# Designing a minibinder against chorismate mutase

A tryptophan, with its broad indole ring, lies at one edge of a largely helical site on chorismate mutase from an unclassified Pseudomonas. The sequence used here may be a single domain of the protein, and the binder is a 67-residue miniprotein. Nothing here is measured: every structure and outcome is a prediction.

Target sequence: MPKRSFTLFASLLLASGCTTSAPAPGSVTAEVLLRTSSSWNGDAFTHYPTGTPALSLTRIDIPPYTTLEFHCHQTLGLGYVVSGEIEVQTRAGERITARAGDTLAEVVDLQHRGRTAALPAQLLVFEADRTAPRTKLGEDGCRTASAEPVQLATLLNLIQRRLALTEAVALHKWDRQQPVLDGQREHLIRRSVRRAAHRQGSSPERAELFFIDQMEASKLLQYSLLQQWHVQSAAPASIRRDLASQIRPELDELQRQLLTALASFDSTLGTQCQAELAAALERRGGGAYFKHALIRATGNLCPNP

Starting binder: MKRVKSGNYVFITDELEKDPSKSDEENYEEAEKEVERLKEKYGMEDAEAYIIRDPFNGEIYIFLKKR

In silico complex, binder last:
Amino acid sequence: MPKRSFTLFASLLLASGCTTSAPAPGSVTAEVLLRTSSSWNGDAFTHYPTGTPALSLTRIDIPPYTTLEFHCHQTLGLGYVVSGEIEVQTRAGERITARAGDTLAEVVDLQHRGRTAALPAQLLVFEADRTAPRTKLGEDGCRTASAEPVQLATLLNLIQRRLALTEAVALHKWDRQQPVLDGQREHLIRRSVRRAAHRQGSSPERAELFFIDQMEASKLLQYSLLQQWHVQSAAPASIRRDLASQIRPELDELQRQLLTALASFDSTLGTQCQAELAAALERRGGGAYFKHALIRATGNLCPNP
Amino acid sequence: MKRVKSGNYVFITDELEKDPSKSDEENYEEAEKEVERLKEKYGMEDAEAYIIRDPFNGEIYIFLKKR
Repeated sequence: MPKRSFTLFASLLLASGCTTSAPAPGSVTAEVLLRTSSSWNGDAFTHYPTGTPALSLTRIDIPPYTTLEFHCHQTLGLGYVVSGEIEVQTRAGERITARAGDTLAEVVDLQHRGRTAALPAQLLVFEADRTAPRTKLGEDGCRTASAEPVQLATLLNLIQRRLALTEAVALHKWDRQQPVLDGQREHLIRRSVRRAAHRQGSSPERAELFFIDQMEASKLLQYSLLQQWHVQSAAPASIRRDLASQIRPELDELQRQLLTALASFDSTLGTQCQAELAAALERRGGGAYFKHALIRATGNLCPNP
Repeated sequence: MKRVKSGNYVFITDELEKDPSKSDEENYEEAEKEVERLKEKYGMEDAEAYIIRDPFNGEIYIFLKKR
């Protein structure tokens, strides 16, 4: 079980959100655990299945020290880790660790497997499928590797996760009529990432420039969203997330993960960086605003010739 | 102003401080002139350009994108 025991934000049917993540007695709360158009490794989903829907929700119990066989499927799927810990890996070596309370968007048509170490894992897996046999293209249609280098894929996935929090930040600013630009906050983030890079033996200058890109991408997306909502005279009725107790901790964890992933990516830099990045960006989906932000977030990722 | 190359794209982004002695329309026109200046300076005449006003303080964000 997660160590946090409070939960959810208010229903979309009645109001645009809840007040805090610590519930008052008798209040309804709701929290979006996962909203994505890409799998955990960054590959874009292309479409919902056609045909008569056949949805499933499966509970999977995996003992400790268990490595499952590689498999693939054509369906869109979301996983939730009820308890324990599982590592998911592709055959090419992309990997992610998910713990109790974490969600995963499953890869599609790409060989992958889960494995456990000392902790077992219990998962709930939702799959969107159909009654027609389209997903029966099976093992012969399975890819064995992502089309992009694993270190790049890992880094881009984390960038996308950070950008996905931007809508929640923009909703916070919309509700409070706060402008996007916060130079004091940007300065503090720059100093924080420089110190963190120094402590891990990485270049503070490289880390700072990379996070300037992250902040620029976030601002691009926030300005775009706020302008859109202003024109519409309304923001989405999406559930609001509490900045201090939900958004900030996730941003802090992503900062740590991004710095580690950046160092790993930098160890593989070569002359094909821009070409590989161009291909990786073309494979990633999302709306136009999100795509523009993703491109901006990688602005200094590759060295200029 | 920040100019970057990412994959096949060149991006310019900037936050333009509004002139409080000018109307919102006048500040937008100044932003349009700045976009044209940047296009000429950096050879980005065929770039997509976006001028976005922050609805809460009227400050202007611009970005140019060229493949």

The binder faces the target with four strands and their connecting loops. Each design is compared with the baseline, the best sequence up to that point. Mutations always refer to the binder.

## F11W

What happens when Phe11, in the second strand, becomes tryptophan?

Prediction: The mutation destabilizes the modelled complex. Phe11 rests against the target's Leu220, His292, Ile295 and Arg296. Tryptophan keeps the others but loses Leu220, suggesting that the larger ring fits this space less well. Phe11 stays.

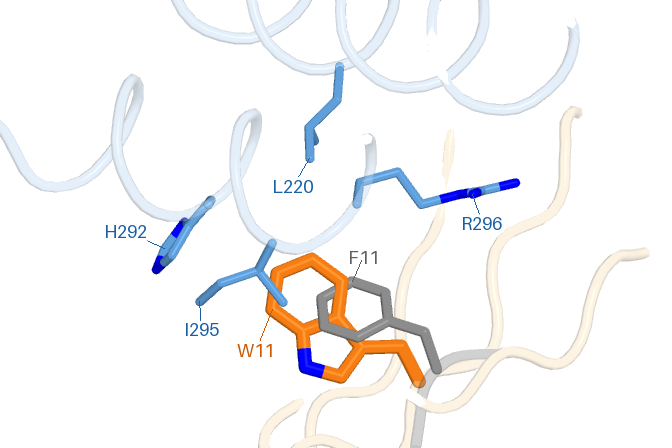
F11W beside the target's Leu220, His292, Ile295 and Arg296, with the old side chain gray, the new one orange and target residues blue. In every panel, a dashed line is a polar contact in that particular model; the text goes by what most predictions agree on, which may be fewer bonds.

## F56D

How does aspartate compare with Phe56, in the loop between the third and fourth strands?

Prediction: F56D is computed to be unfavorable. Phenylalanine lies against the target's Trp174, Gln177, Gln178 and Leu226, whereas aspartate reaches only Gln177. A short, charged side chain probably cannot cover the nonpolar surfaces of Trp174 and Leu226. The baseline is unchanged.

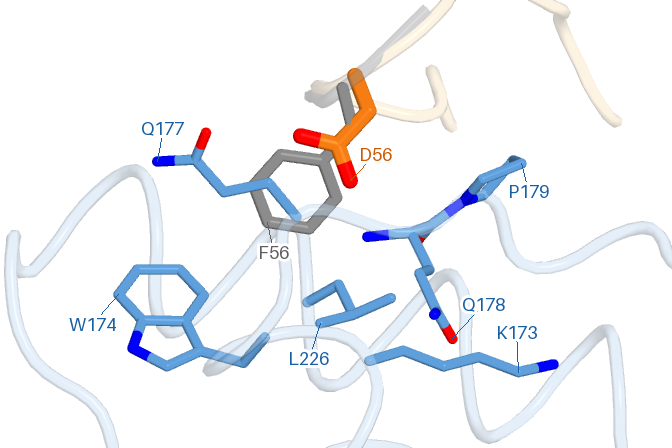
F56D with the target's Trp174, Gln177, Gln178, Leu226 and nearby residues.

## F56I

And if Phe56 becomes isoleucine?

Prediction: The calculation strongly disfavors it. Isoleucine touches the target's Gln177, Gln178 and Pro179 but, like aspartate, misses Trp174 and Leu226. Hydrophobicity alone seems insufficient without the reach of a flat ring, though the contacts do not explain why isoleucine costs so much more. Phe56 is kept.

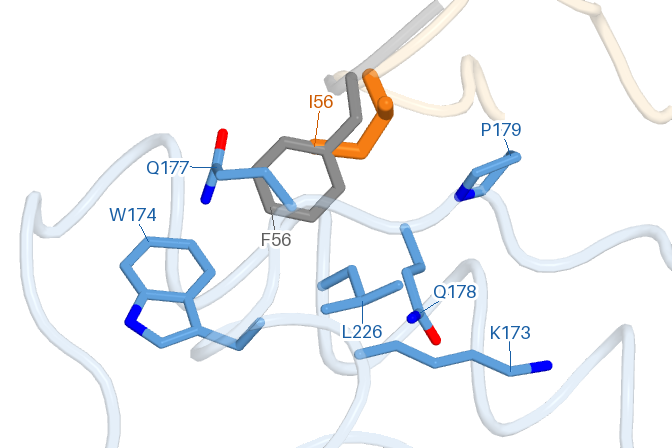
F56I near the target's Trp174, Gln177, Gln178, Pro179 and Leu226.

## P55S

What does serine do in place of Pro55, in the same loop?

Prediction: P55S is predicted to be very harmful. Proline nestles against the target's Leu226 and His230. Serine adds a hydrogen bond to His230 but leaves Leu226, and the binder's Phe56 loses Leu226 too. Proline's rigid ring may both cover the leucine and position its neighbor. It remains in the baseline.

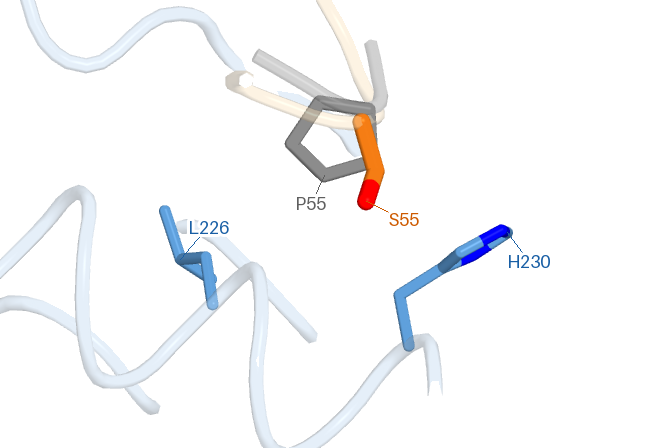
P55S with the target's Leu226 and His230.

## I51L

What follows from exchanging Ile51, in the third strand, for leucine?

Prediction: I51L is expected to destabilize the complex. Either side chain only grazes the target's Gln227, so direct contacts do not account for this. Elsewhere, the binder's Lys5 loses a backbone hydrogen bond to the target's Gln274. Beta-branched isoleucine may simply support the strand better, and it is retained.

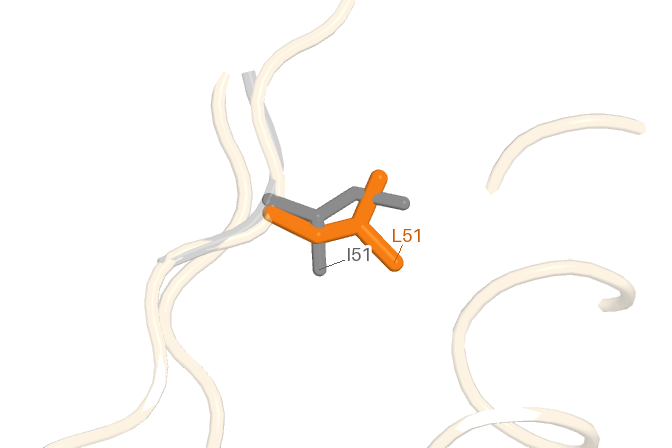
I51L, with no target residue close enough to be drawn.

## E48S

How does the complex respond when Glu48, also in the third strand, becomes serine?

Prediction: The mutation is computed to be unfavorable. Glutamate just brushes the target's His292, and serine makes no lasting contact. So faint an interaction leaves the cause unclear. Glu48 stays.

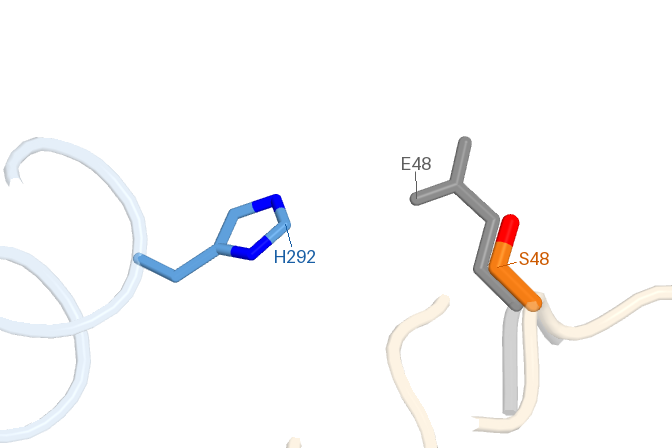
E48S and the target's His292.

## S6A

What is the effect of replacing Ser6, in the first strand, with alanine?

Prediction: S6A is predicted to stabilize the complex. Serine hydrogen-bonds to the backbone of the target's Ile295 and Thr298, and to the Thr298 side chain. Alanine gives up these bonds and lightly touches Gln274, Leu277, Leu281, Ile295, Thr298 and Gly299. Nearby, the binder's Lys5 gains a backbone hydrogen bond to the target's Asn304, and its Tyr9 meets Leu281.

A methyl group may suit this partly nonpolar hollow better than a hydroxyl, which must shed water to enter. S6A joins the baseline.

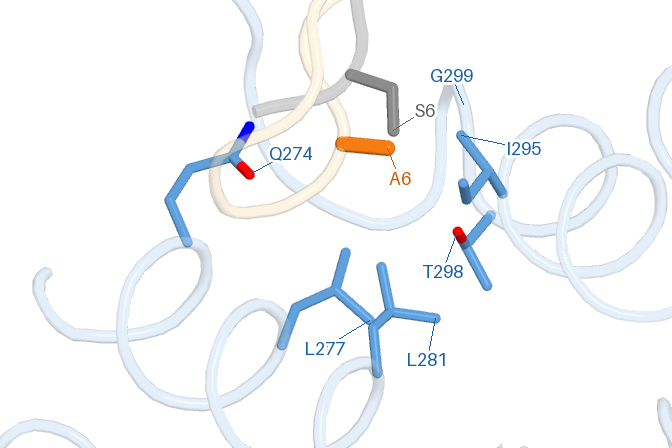
S6A among the target's Gln274, Leu277, Leu281, Ile295, Thr298 and Gly299.

## N57D

What if the loop residue Asn57 becomes aspartate?

Prediction: N57D is predicted to be harmless, though no improvement. Both side chains rest on the target's Pro179. They are nearly the same shape, and that contact appears indifferent to charge. The baseline keeps Asn57.

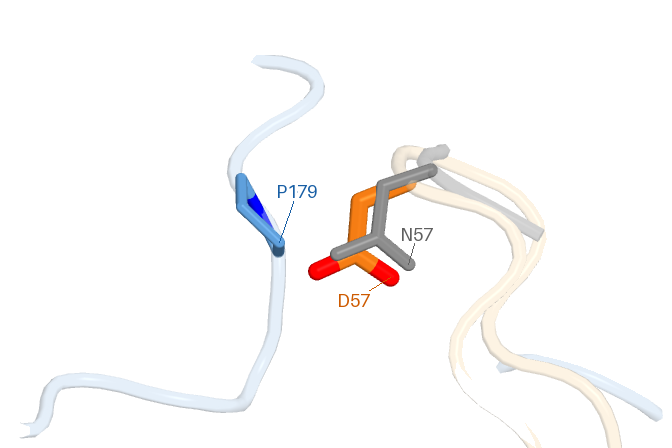
N57D beside the target's Pro179.

## E59N

How does asparagine fare in place of Glu59, in the fourth strand?

Prediction: The calculation favors E59N. Glutamate has no consistent partner on the target, while asparagine settles against Tyr223. The binder's Thr13 also gains contact with the target's Arg296, and its Glu15 fits against Lys219, although it comes near the like-charged Glu186. A short, neutral amide may sit more comfortably beside the tyrosine than a longer acid. The baseline now carries S6A/E59N.

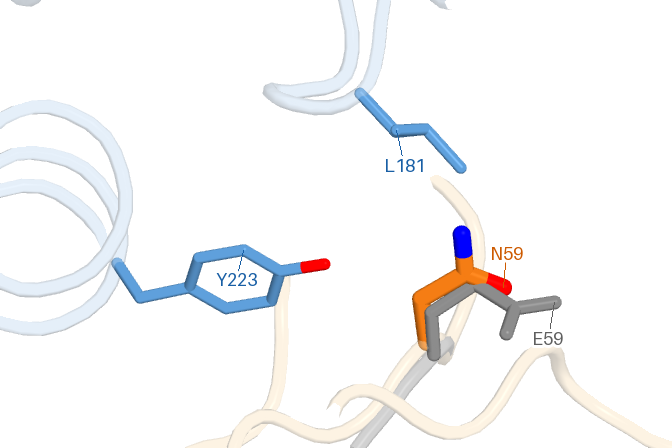
E59N with the target's Leu181 and Tyr223.

## N59L

What happens if the new Asn59 becomes leucine?

Prediction: N59L is predicted to be harmful. Leucine also lies against the target's Tyr223, but the binder's Thr13 loses its hydrogen bond and packing with Arg296. Touching the tyrosine is apparently not enough, and the compact, polar amide may allow better seating of the neighboring strands. Asn59 stays.

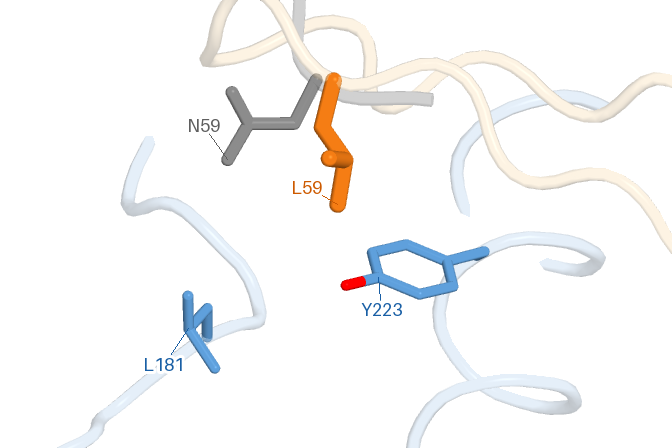
N59L with the target's Leu181 and Tyr223.

## K5T

How does threonine compare with Lys5, in the first strand?

Prediction: The computed outcome is essentially unchanged. The backbone hydrogen bonds to the target's Gln274 and Asn304 persist, while packing shifts from Gln274 to Pro305. This position probably works mainly through its backbone, which either residue supplies. Lys5 is kept.

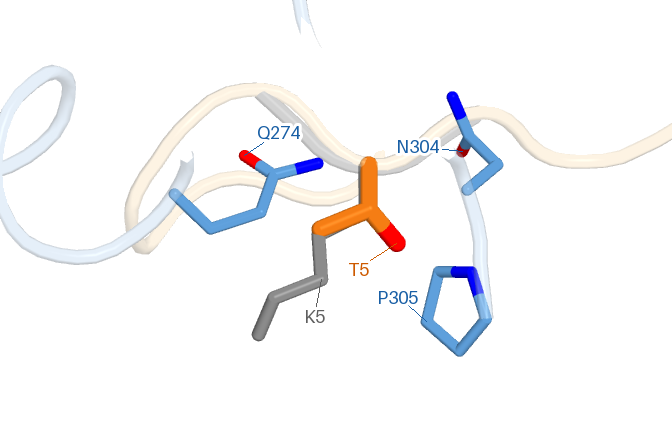
K5T near the target's Gln274, Asn304 and Pro305.

## E15Q

What comes of changing Glu15, in the second strand, to glutamine?

Prediction: E15Q is computed to be neutral. Glutamate forms a salt bridge with the target's Lys219, hydrogen-bonds to Tyr223 and touches Leu181, but sits near the negative Glu186 and Glu216. Glutamine replaces all this with hydrogen bonds to Glu216 and Lys219, and the binder's Asn59 loses Tyr223. Relief from repulsion plausibly offsets the lost contacts. Glu15 remains.

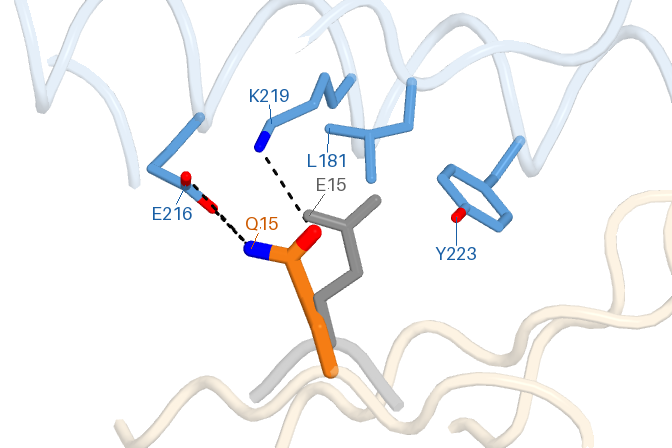
E15Q among the target's Leu181, Glu216, Lys219 and Tyr223.

## R53K

What does lysine do in place of Arg53, in the third strand?

Prediction: The calculation favors neither. In the baseline, Arg53 makes a backbone hydrogen bond to the target's Gln227, while lysine only skims Tyr223 and Gln227. The positive charge is preserved, and the lost bond seems to matter little. Arg53 stays.

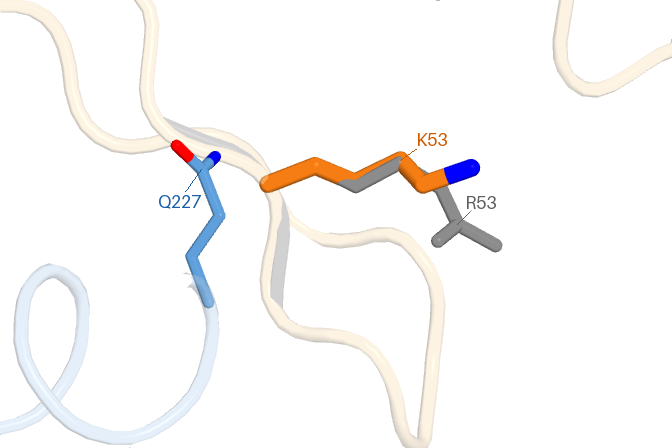
R53K beside the target's Gln227, with the old binder laid onto the new pose.

## N8D

What if Asn8, in the loop between the first two strands, becomes aspartate?

Prediction: N8D is expected to be harmless, with no gain. Either residue leans on the target's Ala278, whose methyl group offers no hydrogen bond that might distinguish an amide from an acid. Asn8 is retained.

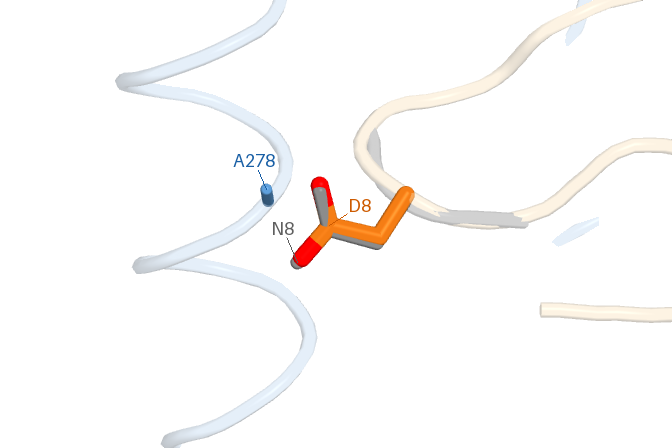
N8D beside the target's Ala278.

## D54V

How does valine fare in place of Asp54, at the end of the third strand?

Prediction: D54V is disfavored by the calculation. Aspartate hydrogen-bonds to the backbone of the target's Val180 and touches Pro179 and Tyr223. Valine keeps only Tyr223, and the binder's Thr13 loses Arg296 as well. With no side-chain hydrogen bond acceptor, valine likely cannot anchor the target's loop. Asp54 stays.

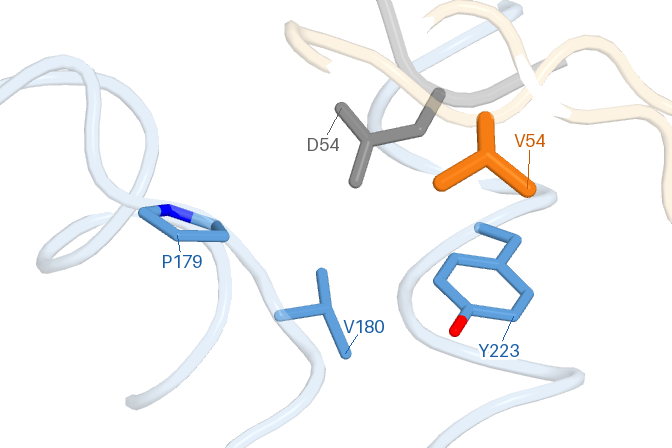
D54V with the target's Pro179, Val180 and Tyr223.

## F56H

What happens when the loop residue Phe56 becomes histidine?

Prediction: F56H is predicted to leave the complex about as stable. Histidine preserves the contacts with the target's Trp174, Gln177, Gln178 and Leu226, loses Pro179, and adds a hydrogen bond to the Gln178 backbone. Set beside aspartate and isoleucine, tried on an earlier baseline, this suggests that the position needs a flat aromatic ring, which may be polar. Phe56 is kept.

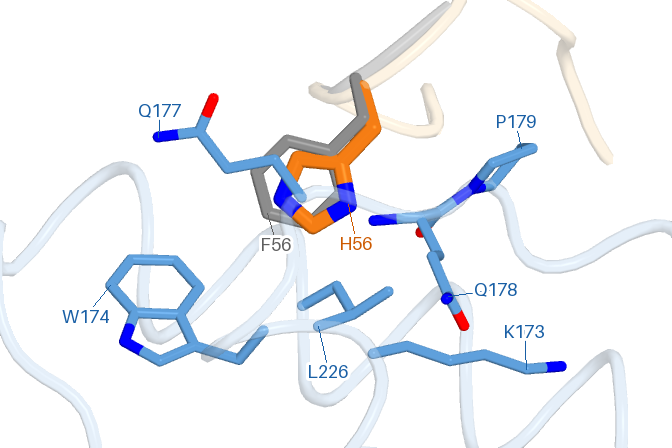
F56H near the target's Trp174, Gln177, Gln178, Pro179 and Leu226.

## The final design

The best design is S6A/E59N. The calculation favors it by a large margin over the starting binder and models its interface with confidence.

Final binder: MKRVKAGNYVFITDELEKDPSKSDEENYEEAEKEVERLKEKYGMEDAEAYIIRDPFNGNIYIFLKKR

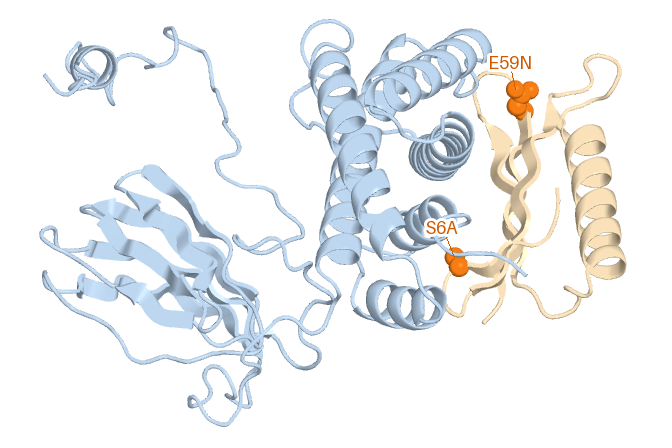
The final complex, with the target pale blue, the binder pale orange and the side chains that differ from the start as orange spheres.

## What this target wants from a binder

At the Trp174 edge, the predictions favor an aromatic ring at binder position 56, phenylalanine or histidine, that reaches both Trp174 and Leu226. They also favor proline at 55, against the target's Leu226 and His230, and aspartate at 54, bonded to the Val180 backbone.

Across the rest of the site, they favor phenylalanine at binder position 11 near the target's Ile295 and Arg296, a small nonpolar alanine at 6, and a compact amide at 59 beside Tyr223. The binder's Tyr9, Tyr50, Ile52, Tyr61 and Phe63 also line the modelled interface, but their preferences are untested. Positions 5, 8, 15, 53 and 57 each tolerate the one alternative tried.

The predictions argue against aspartate or isoleucine at 56, serine at 55, valine at 54, tryptophan at 11 and leucine at 59. They also favor leaving Ile51 and Glu48 in place, even though both make only marginal contact with the target.